Q: The target is an AraC family transcriptional regulator from Bacillaceae, possibly just one domain of it.

Target sequence: MNYKIIQEEAFVIIGKGFRVSMENGENNKKIPLLWKESNQNGFSEALAKQAGDLGLLGVCLDFNHQENEFTYFIGAEKTTEHFLPDWELRKIPAATWAVFESIGPMPDTIQQVWKNIYSEWFPSTGYEHANGPEFESYSEGDPNSEDYRAEVWIPIIKK

Starting binder: KKYKLKLTGGRLDVTVDGELVMRKLFPGGFFIFSSDKEFDLDDELDEDEQIIKNYFEKVMLPKFED

The two are predicted to dock like this:
């Protein structure tokens, strides 16, 4: 799989956060519905108009292992001072990132990238998850295309 | 030793004879470990359980035995 290691400073994202359960695959049901709603009600289009180089982002943060839940944040890099009243700001901390490319139709391609990260990449490297926010970065275009590009960004530390 | 693995959300518990010996928290677990699992290492495993087993054996177990 294609990957690179990048050091980035902290940055601000803008969008909306949603509380999601990890129990019994509830996250796999809810997240696609959140994107569907965001596409239908104009939220994702409004984000894209002010998005930075990373495009639209699906961010996982605020993990609570006792309650088996996390915040899923649909957003983009903040590039303007003007935004809708119900949008939220979040800070992604500075981190060393492992960045993995996904080329192919969603969601199967990026799910396989995630599986390969944990089945092959982490076991074969000296890196560990840094326990900070992680995210997917989506390009424009048809998510059903064999050429569709997305990225997985995982904060890492070296053991 | 006879390890039993239990994944609940993003939390992996490892027991031996009912006694908790290791715990791992997966912040990204919802993409790989999005359903609850419970298995012994020698069970007939599905694809996701095999991923968890491999991670345990290659990443967790060596550190525990150090």
């Amino acid at each position: 799989m294609n990957y690179k290691i990048i050091q980035e400073e902290a940055f601000v994202i803008i969008g909306k956060g949603f509380r999601v359960s990890m129990e019994n695959g509830e996250n796999n049901k809810k997240i696609p519905l959140l994107w569907k709603e965001s596409n239908q009600n104009g939220f994702s289009e409004a984000l894209a108009k002010q998005a930075g180089d990373l495009g639209l982002l699906g961010v996982c943060l605020d993990f609570n292992h006792q309650e088996n839940e996390f915040t899923y944040f649909i957003g983009a890099e903040k590039t303007t001072e003007h935004f809708l009243p119900d949008w939220e700001l979040r800070k992604i901390p500075a981190a060393t990132w492992a960045v993995f490319e996904s080329i192919g139709p969603m969601p199967d391609t990026i799910q396989q990238v995630w599986k390969n990260i944990y089945s092959e990449w982490f076991p074969s490297t000296g890196y560990e998850h840094a326990n900070g926010p992680e995210f997917e970065s989506y390009s424009e275009g048809d998510p059903n295309s064999e050429d569709y590009r997305a990225e997985v960004w995982i904060p890492i530390i070296k053991k | 030793k006879k390890y039993k693995l239990k994944l609940t959300g993003g939390r992996l518990d490892v027991t031996v004879d009912g006694e908790l010996v290791m715990r791992k928290l997966f912040p990204g677990g919802f993409f790989i470990f999005s359903s609850d699992k419970e298995f012994d290492l020698d069970d007939e495993l599905d694809e996701d359980e095999q991923i968890i087993k491999n991670y345990f054996e290659k990443v967790m177990l060596p550190k525990f035995e150090d």

A: Every structure and outcome here is a computed prediction, not a laboratory measurement.

Q: What's the predicted binding outcome of F31R in the binder?

A: A large improvement, making this the current lead. The loop phenylalanine lay against the target's C60 and W114. As the binder repositions, arginine keeps W114, reaches I110 and Q111, and forms a salt bridge with E136. Its long stem and charged tip probably suit a site with both hydrophobic and acidic groups.

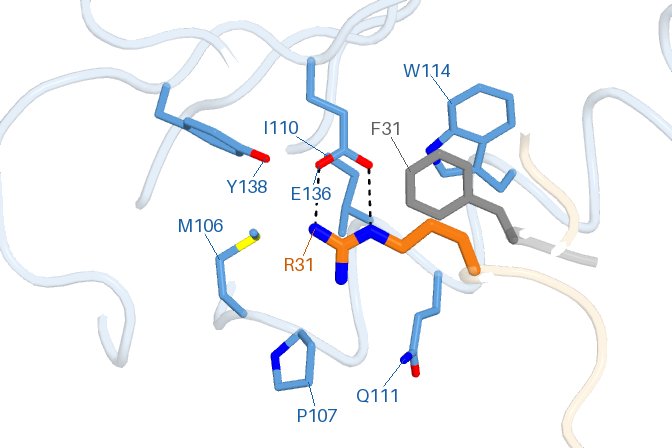
F31R near the target's I110, Q111, W114 and E136, with the old side chain gray, the new one orange and target residues blue. Throughout, dashed lines are the polar contacts of just the one model drawn; a bond that most other predictions lack is treated as absent in the text.

Q: Can I order T8I with F30P without worrying about losing binding?

A: No, predicted binding drops sharply. Strand residue 8 loses target E23 and a backbone hydrogen bond to N68. In the loop, proline trades phenylalanine's packing against target N27, I31 and C60 for M22 and a backbone bond to N27. Either substitution could be responsible.

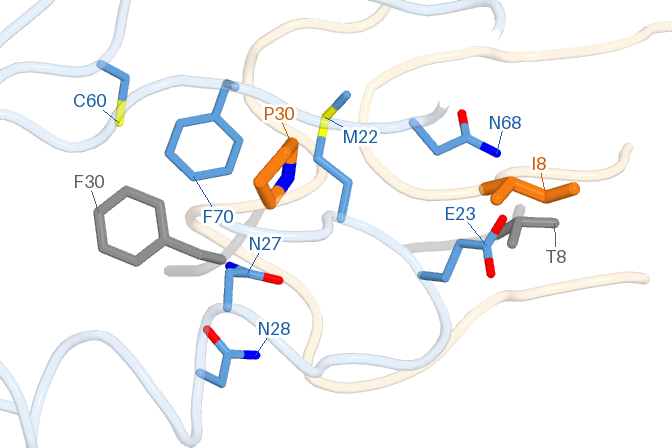
F30P and T8I near the target's M22, E23, N27, C60 and N68.

Q: True or false: L25N, P27Q and S34H together change predicted binding very little.

A: False; it deteriorates. Strand residue 25 keeps target H65 but loses M22 and F63, hydrophobic partners better suited to leucine. Q27 gains a hydrogen bond to the target's N131 backbone, evidently without compensating, while loop residue 34 stays peripheral.

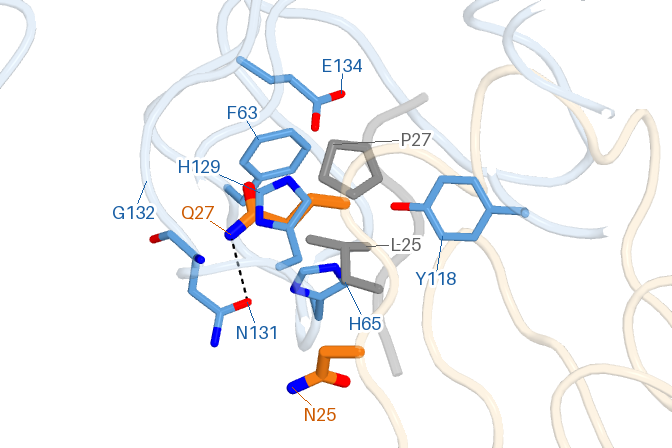
P27Q and L25N near the target's F63, H65, H129 and N131.

Q: Is the G9M, R31K, I32F variant predicted to be the better binder?

A: No, it is predicted to be far worse. These loop changes reposition the binder. Residue 9 loses its backbone bond to target M22, and F32 keeps W114 but leaves K115 and Y118. Lysine only grazes the target's N27 and N28, so keeping the charge does not preserve the E136 salt bridge in this combination.

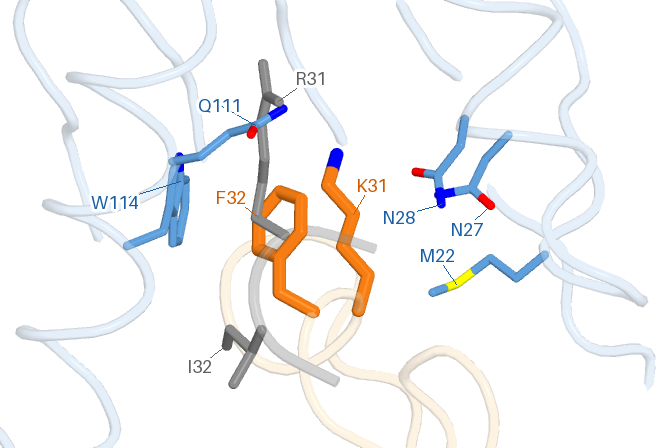
R31K and I32F near the target's N27, N28, Q111 and W114, with the old binder laid onto the new pose.

Q: If the binder carried F30L, F33Y and V59G, would its binding get stronger?

A: No, it is expected to weaken greatly. The variant cannot be placed reliably, so its contacts are unknown. The substitutions remove the ring beside target C60, alter a loop residue whose backbone bonds to N28, and strip away the valine touching P123. Glycine may also destabilize the binder's helix.

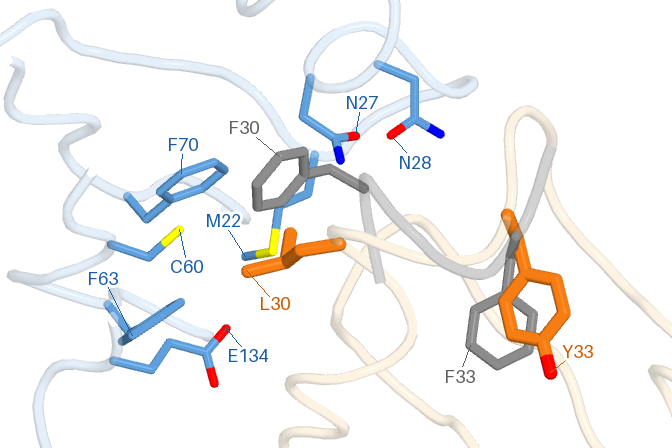
F30L and F33Y near the target's N27, N28 and C60.

Q: What's the predicted outcome of K58L with V59A?

A: A large reduction, again without a trustworthy binding arrangement. Both helix residues rest against the target's P123 in the current lead. Shrinking valine may remove useful hydrophobic cover, but the lysine replacement could matter too.

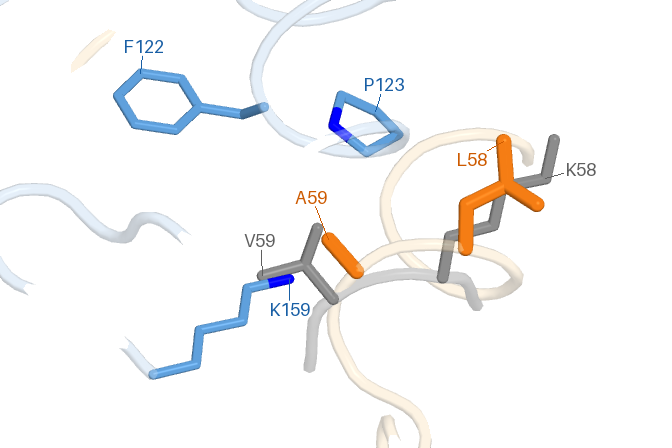
V59A and K58L near the target's F122, P123 and K159.

Q: Can I order R11H with F30Y and expect to keep binding?

A: No, binding likely drops. Strand residue R11 hydrogen-bonds to the target backbone at H65 and Q66, which the shorter histidine fails to do. Y30 looks well accommodated, adding target M22, F63 and F70 and a hydrogen bond to E134, so suspicion falls on histidine.

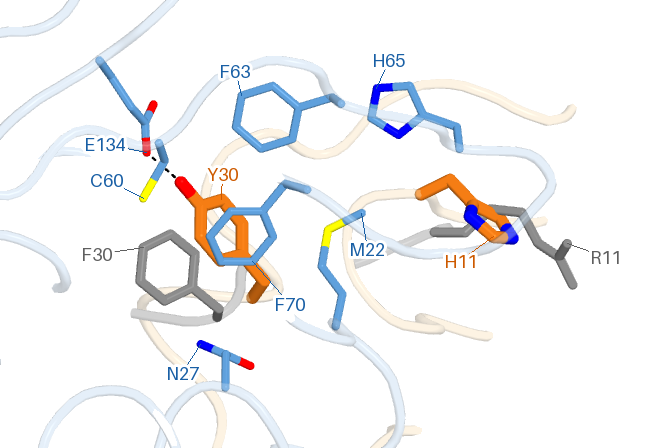
F30Y and R11H near the target's M22, F63, H65, F70 and E134, with the old binder laid onto the new pose.

Q: True or false: L25I, F30Y and M60I together change predicted binding very little.

A: False; it improves, and all three enter the current lead. Tyrosine again sits among target M22, C60, F63 and F70 with its hydroxyl bonded to E134, this time with the binder's R11 retained. I25 touches only target H65, and helix residue 60 has no consistent partner. Tyrosine is the plausible contributor, though it is not tested alone.

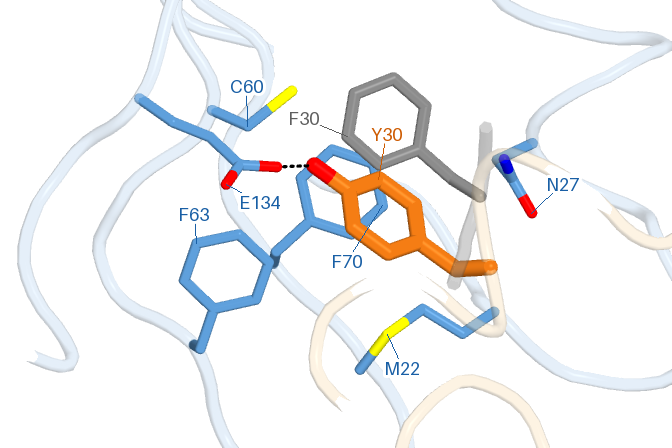
F30Y near the target's M22, C60, F63, F70 and E134, with the old binder laid onto the new pose.

Q: Is the R11H, S34T, K63N variant predicted to bind better?

A: No, far worse. Histidine bonds to the target's H65 backbone and N68 but loses Q66. On the helix, N63 turns a salt bridge with target E128 into a neutral hydrogen bond, while T34 remains marginal. Both polar anchors may be weakened.

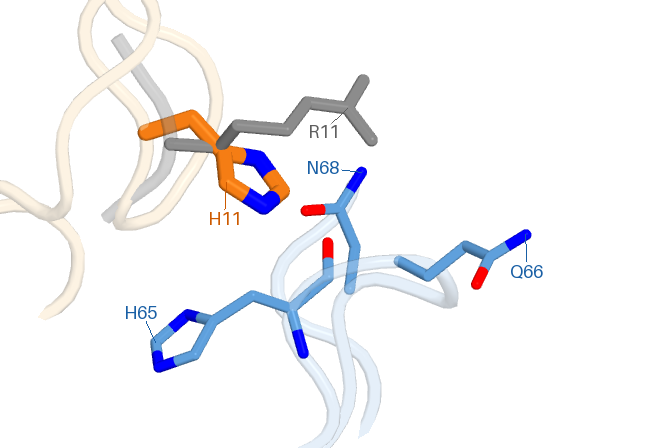
R11H near the target's H65, Q66 and N68.

Q: Would R11H with Y30K make binding stronger?

A: No, modelled binding weakens substantially. H11 merely brushes the target. K30 keeps much of tyrosine's surroundings and forms a salt bridge with target E134, but a flexible chain may fill that hydrophobic pocket less well than a ring. The two effects cannot be separated.

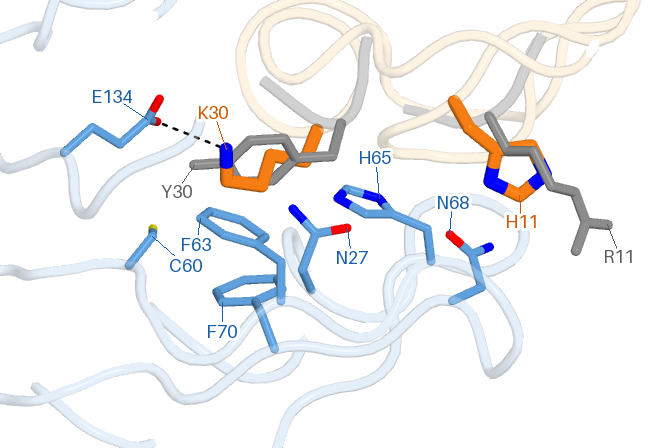
Y30K and R11H near the target's C60, F63, H65, F70 and E134.

Q: What's the predicted outcome of G10A with F33Y?

A: A large reduction, which the local contacts don't explain. Residue 10 still skims target M22 and H65, and residue 33 keeps its backbone bond to N28. Elsewhere, the binder's T8 loses target E23 and N68, so altered loop geometry is one possibility.

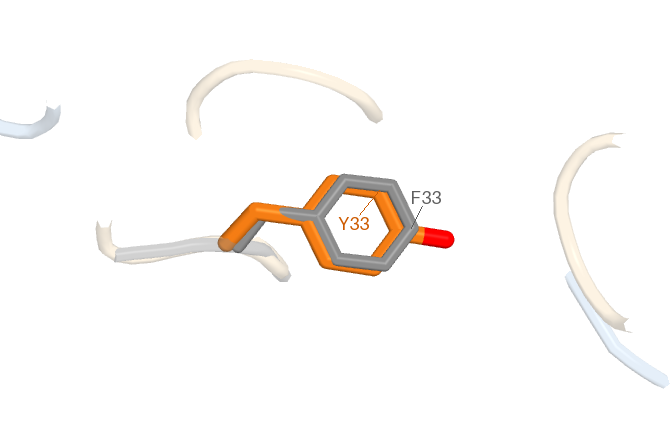
F33Y, with no target residue close enough to be drawn.

Q: Can I order Y30W without worrying about losing binding?

A: No, predicted binding falls steeply. Tryptophan touches only the target's N27 and I31, giving up M22, C60, F63, F70 and the E134 hydrogen bond. This substitution comes alone, and suggests that the larger ring system cannot fit tyrosine's pocket.

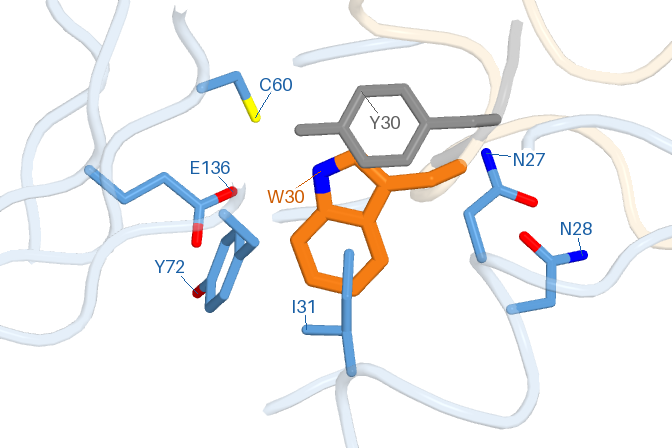
Y30W near the target's N27, I31 and C60, with the old binder laid onto the new pose.

Q: True or false: R11P with E47Q changes predicted binding very little.

A: False; it deteriorates badly, and no dependable complex emerges. Proline cannot supply arginine's bonds to the target's H65 and Q66 backbone, and may disrupt the binder's strand. Glutamine removes the charge that pairs the helix with target K115.

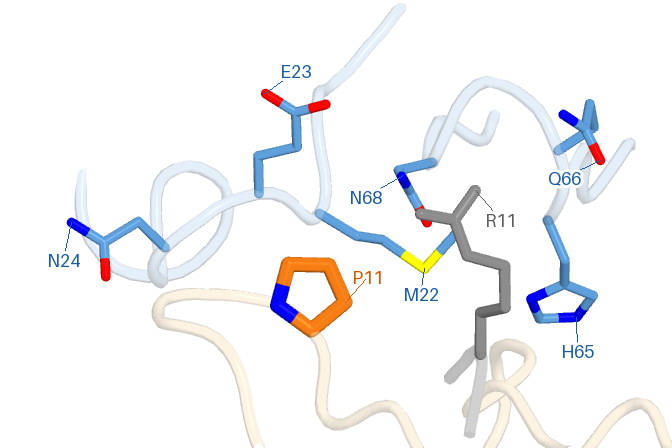
R11P near the target's H65, Q66 and N68, with the variant laid onto the earlier design's pose.

Q: Is the I51Q variant predicted to be the better binder?

A: No, it is predicted to be much worse. This helix isoleucine nestles against target K115 and S119. Glutamine keeps S119 and bonds to the K115 backbone, but the binder's E47 loses its salt bridge with K115. The site apparently prefers a hydrophobic side chain despite its polar neighbors.

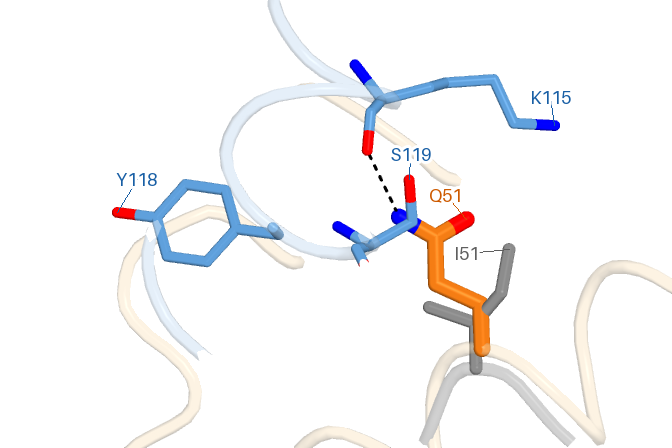
I51Q near the target's K115, Y118 and S119.

Q: If the binder carried R31F and I51K, would its binding get stronger?

A: No, it is expected to weaken greatly, and its placement is uncertain. Phenylalanine cannot form the salt bridge to target E136, and lysine would put a positive charge beside target K115. Both concerns agree with earlier single substitutions at these positions.

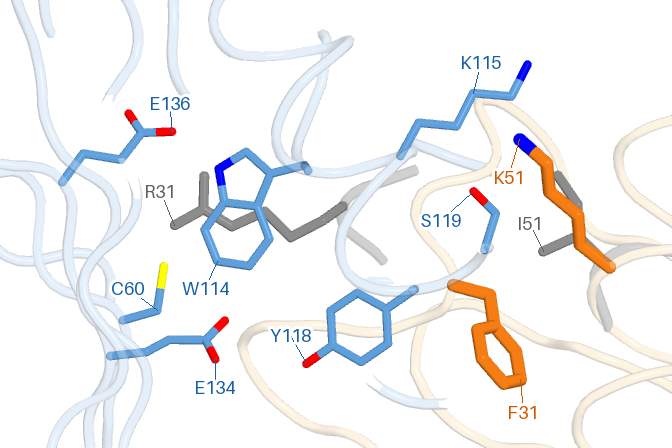
R31F and I51K near the target's W114, K115, S119 and E136, with the variant laid onto the earlier design's pose.

Q: What's the predicted outcome of V21A with G29A?

A: An improvement, and both join the current lead. Neither strand residue 21 nor loop residue 29 consistently touches the target, before or after, so contacts don't explain the gain. Alanine might steady the loop leading into the binder's Y30 and R31, but that is conjecture.

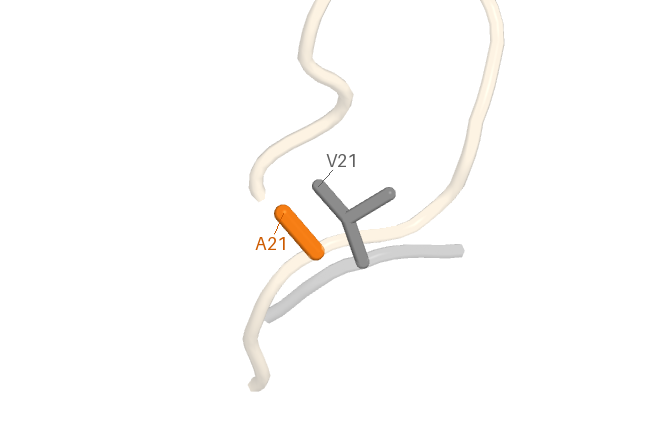
V21A, with no target residue close enough to be drawn.

Q: Can I order F64L with D66N without losing binding?

A: Yes, predicted binding holds steady, though the pair is not carried forward. These positions at the helix end and tail make no lasting target contact in either form. A salt bridge from the binder's R31 to target E134 disappears without evident cost.

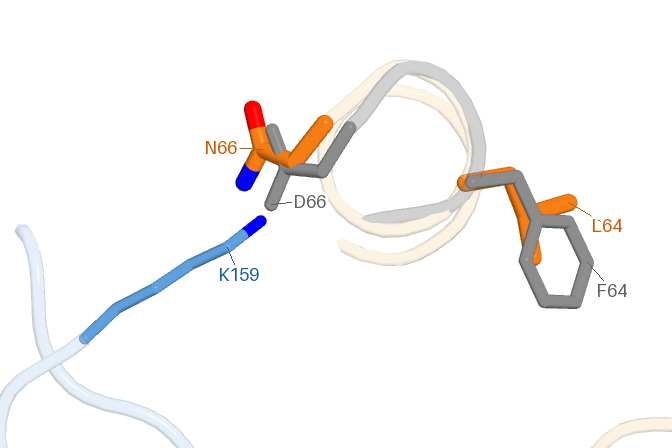
D66N and F64L near the target's K159.

Q: True or false: S34G, S35T and K58A together change predicted binding very little.

A: False; it deteriorates sharply. Loop residues 34 and 35 only skirt the target around G25, and T35 loses even that, while A58 still meets P123. However, the binder moves, and its Y30 loses target M22 and the backbone bond to N27. Extra loop flexibility from glycine might contribute.

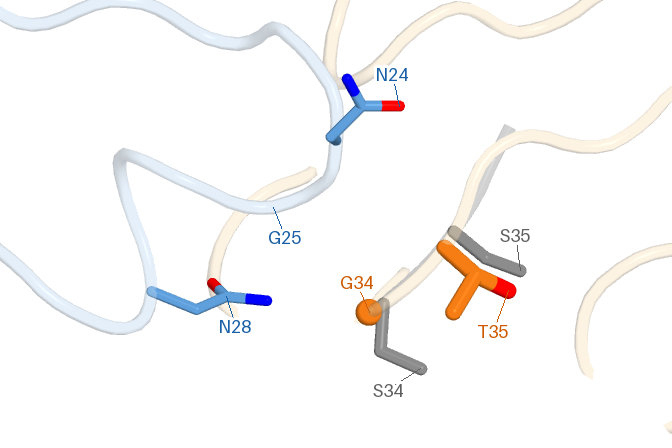
S34G and S35T near the target's N24, G25 and N28.

Q: Is the T15I, M22K, L61K variant predicted to bind better?

A: No, it is predicted to be comparable, so the current lead stays. These strand and helix positions have no regular target partners before or after, which probably explains their tolerance. The binder's R31 again loses its link to target E134 with little effect.

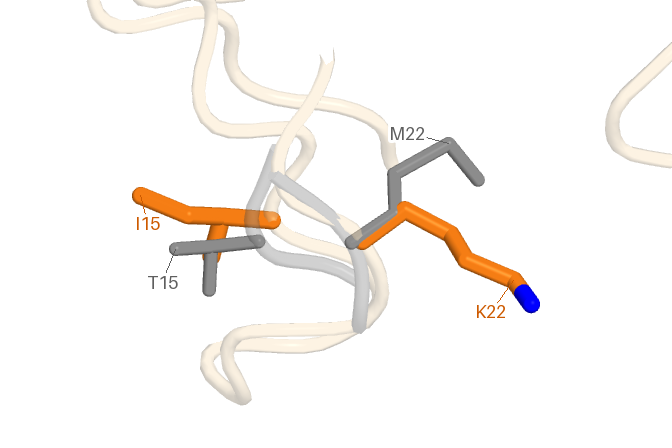
T15I and M22K, with no target residue close enough to be drawn.

Q: Which design comes out best overall?

A: The one carrying V21A, L25I, G29A, F30Y, F31R and M60I. It is predicted to bind far better than the starting binder, with a confidently modelled interface.

Its sequence is: KKYKLKLTGGRLDVTVDGELAMRKIFPGAYRIFSSDKEFDLDDELDEDEQIIKNYFEKVILPKFED

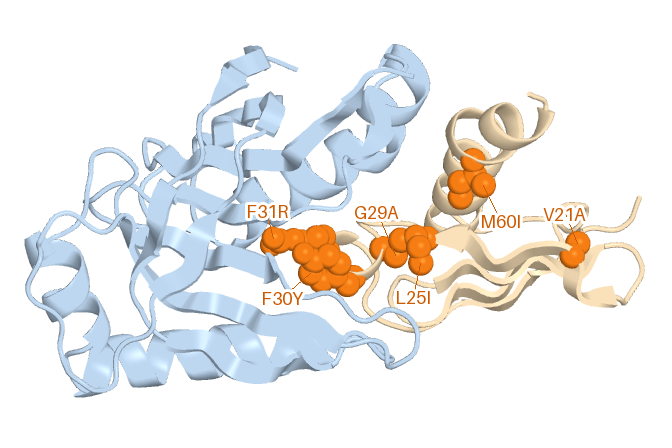
The final complex, with the target pale blue, the binder pale orange and side chains that differ from the start as orange spheres.

Q: What does this target want from a binder?

A: The predictions favor a loop presenting tyrosine at binder position 30, its ring among target M22, C60, F63 and F70 and its hydroxyl at E134. Beside it they favor arginine at 31, lying along target W114 and pairing with E136. Neighboring F26 and I32 provide hydrophobic cover for the target's Y118 and W114, respectively.

On the binder's helix, they favor hydrophobic I51 against target K115 and S119. The best design also keeps Y55, K58 and V59 over the target's Y118, F122 and P123, flanked by salt bridges from E47 to target K115 and from K63 to target E128. On the strand, arginine at 11 bonds to the target's H65 and Q66 backbone. Every variant replacing it fares worse, although always alongside other substitutions.

The clearest things to avoid are tryptophan at 30, phenylalanine at 31 and glutamine at 51. Combinations that shrink V59 or alter binder positions 33 and 34 also do poorly. An added hydrogen bond or salt bridge is no guarantee of better predicted binding, especially when hydrophobic fit is traded for it.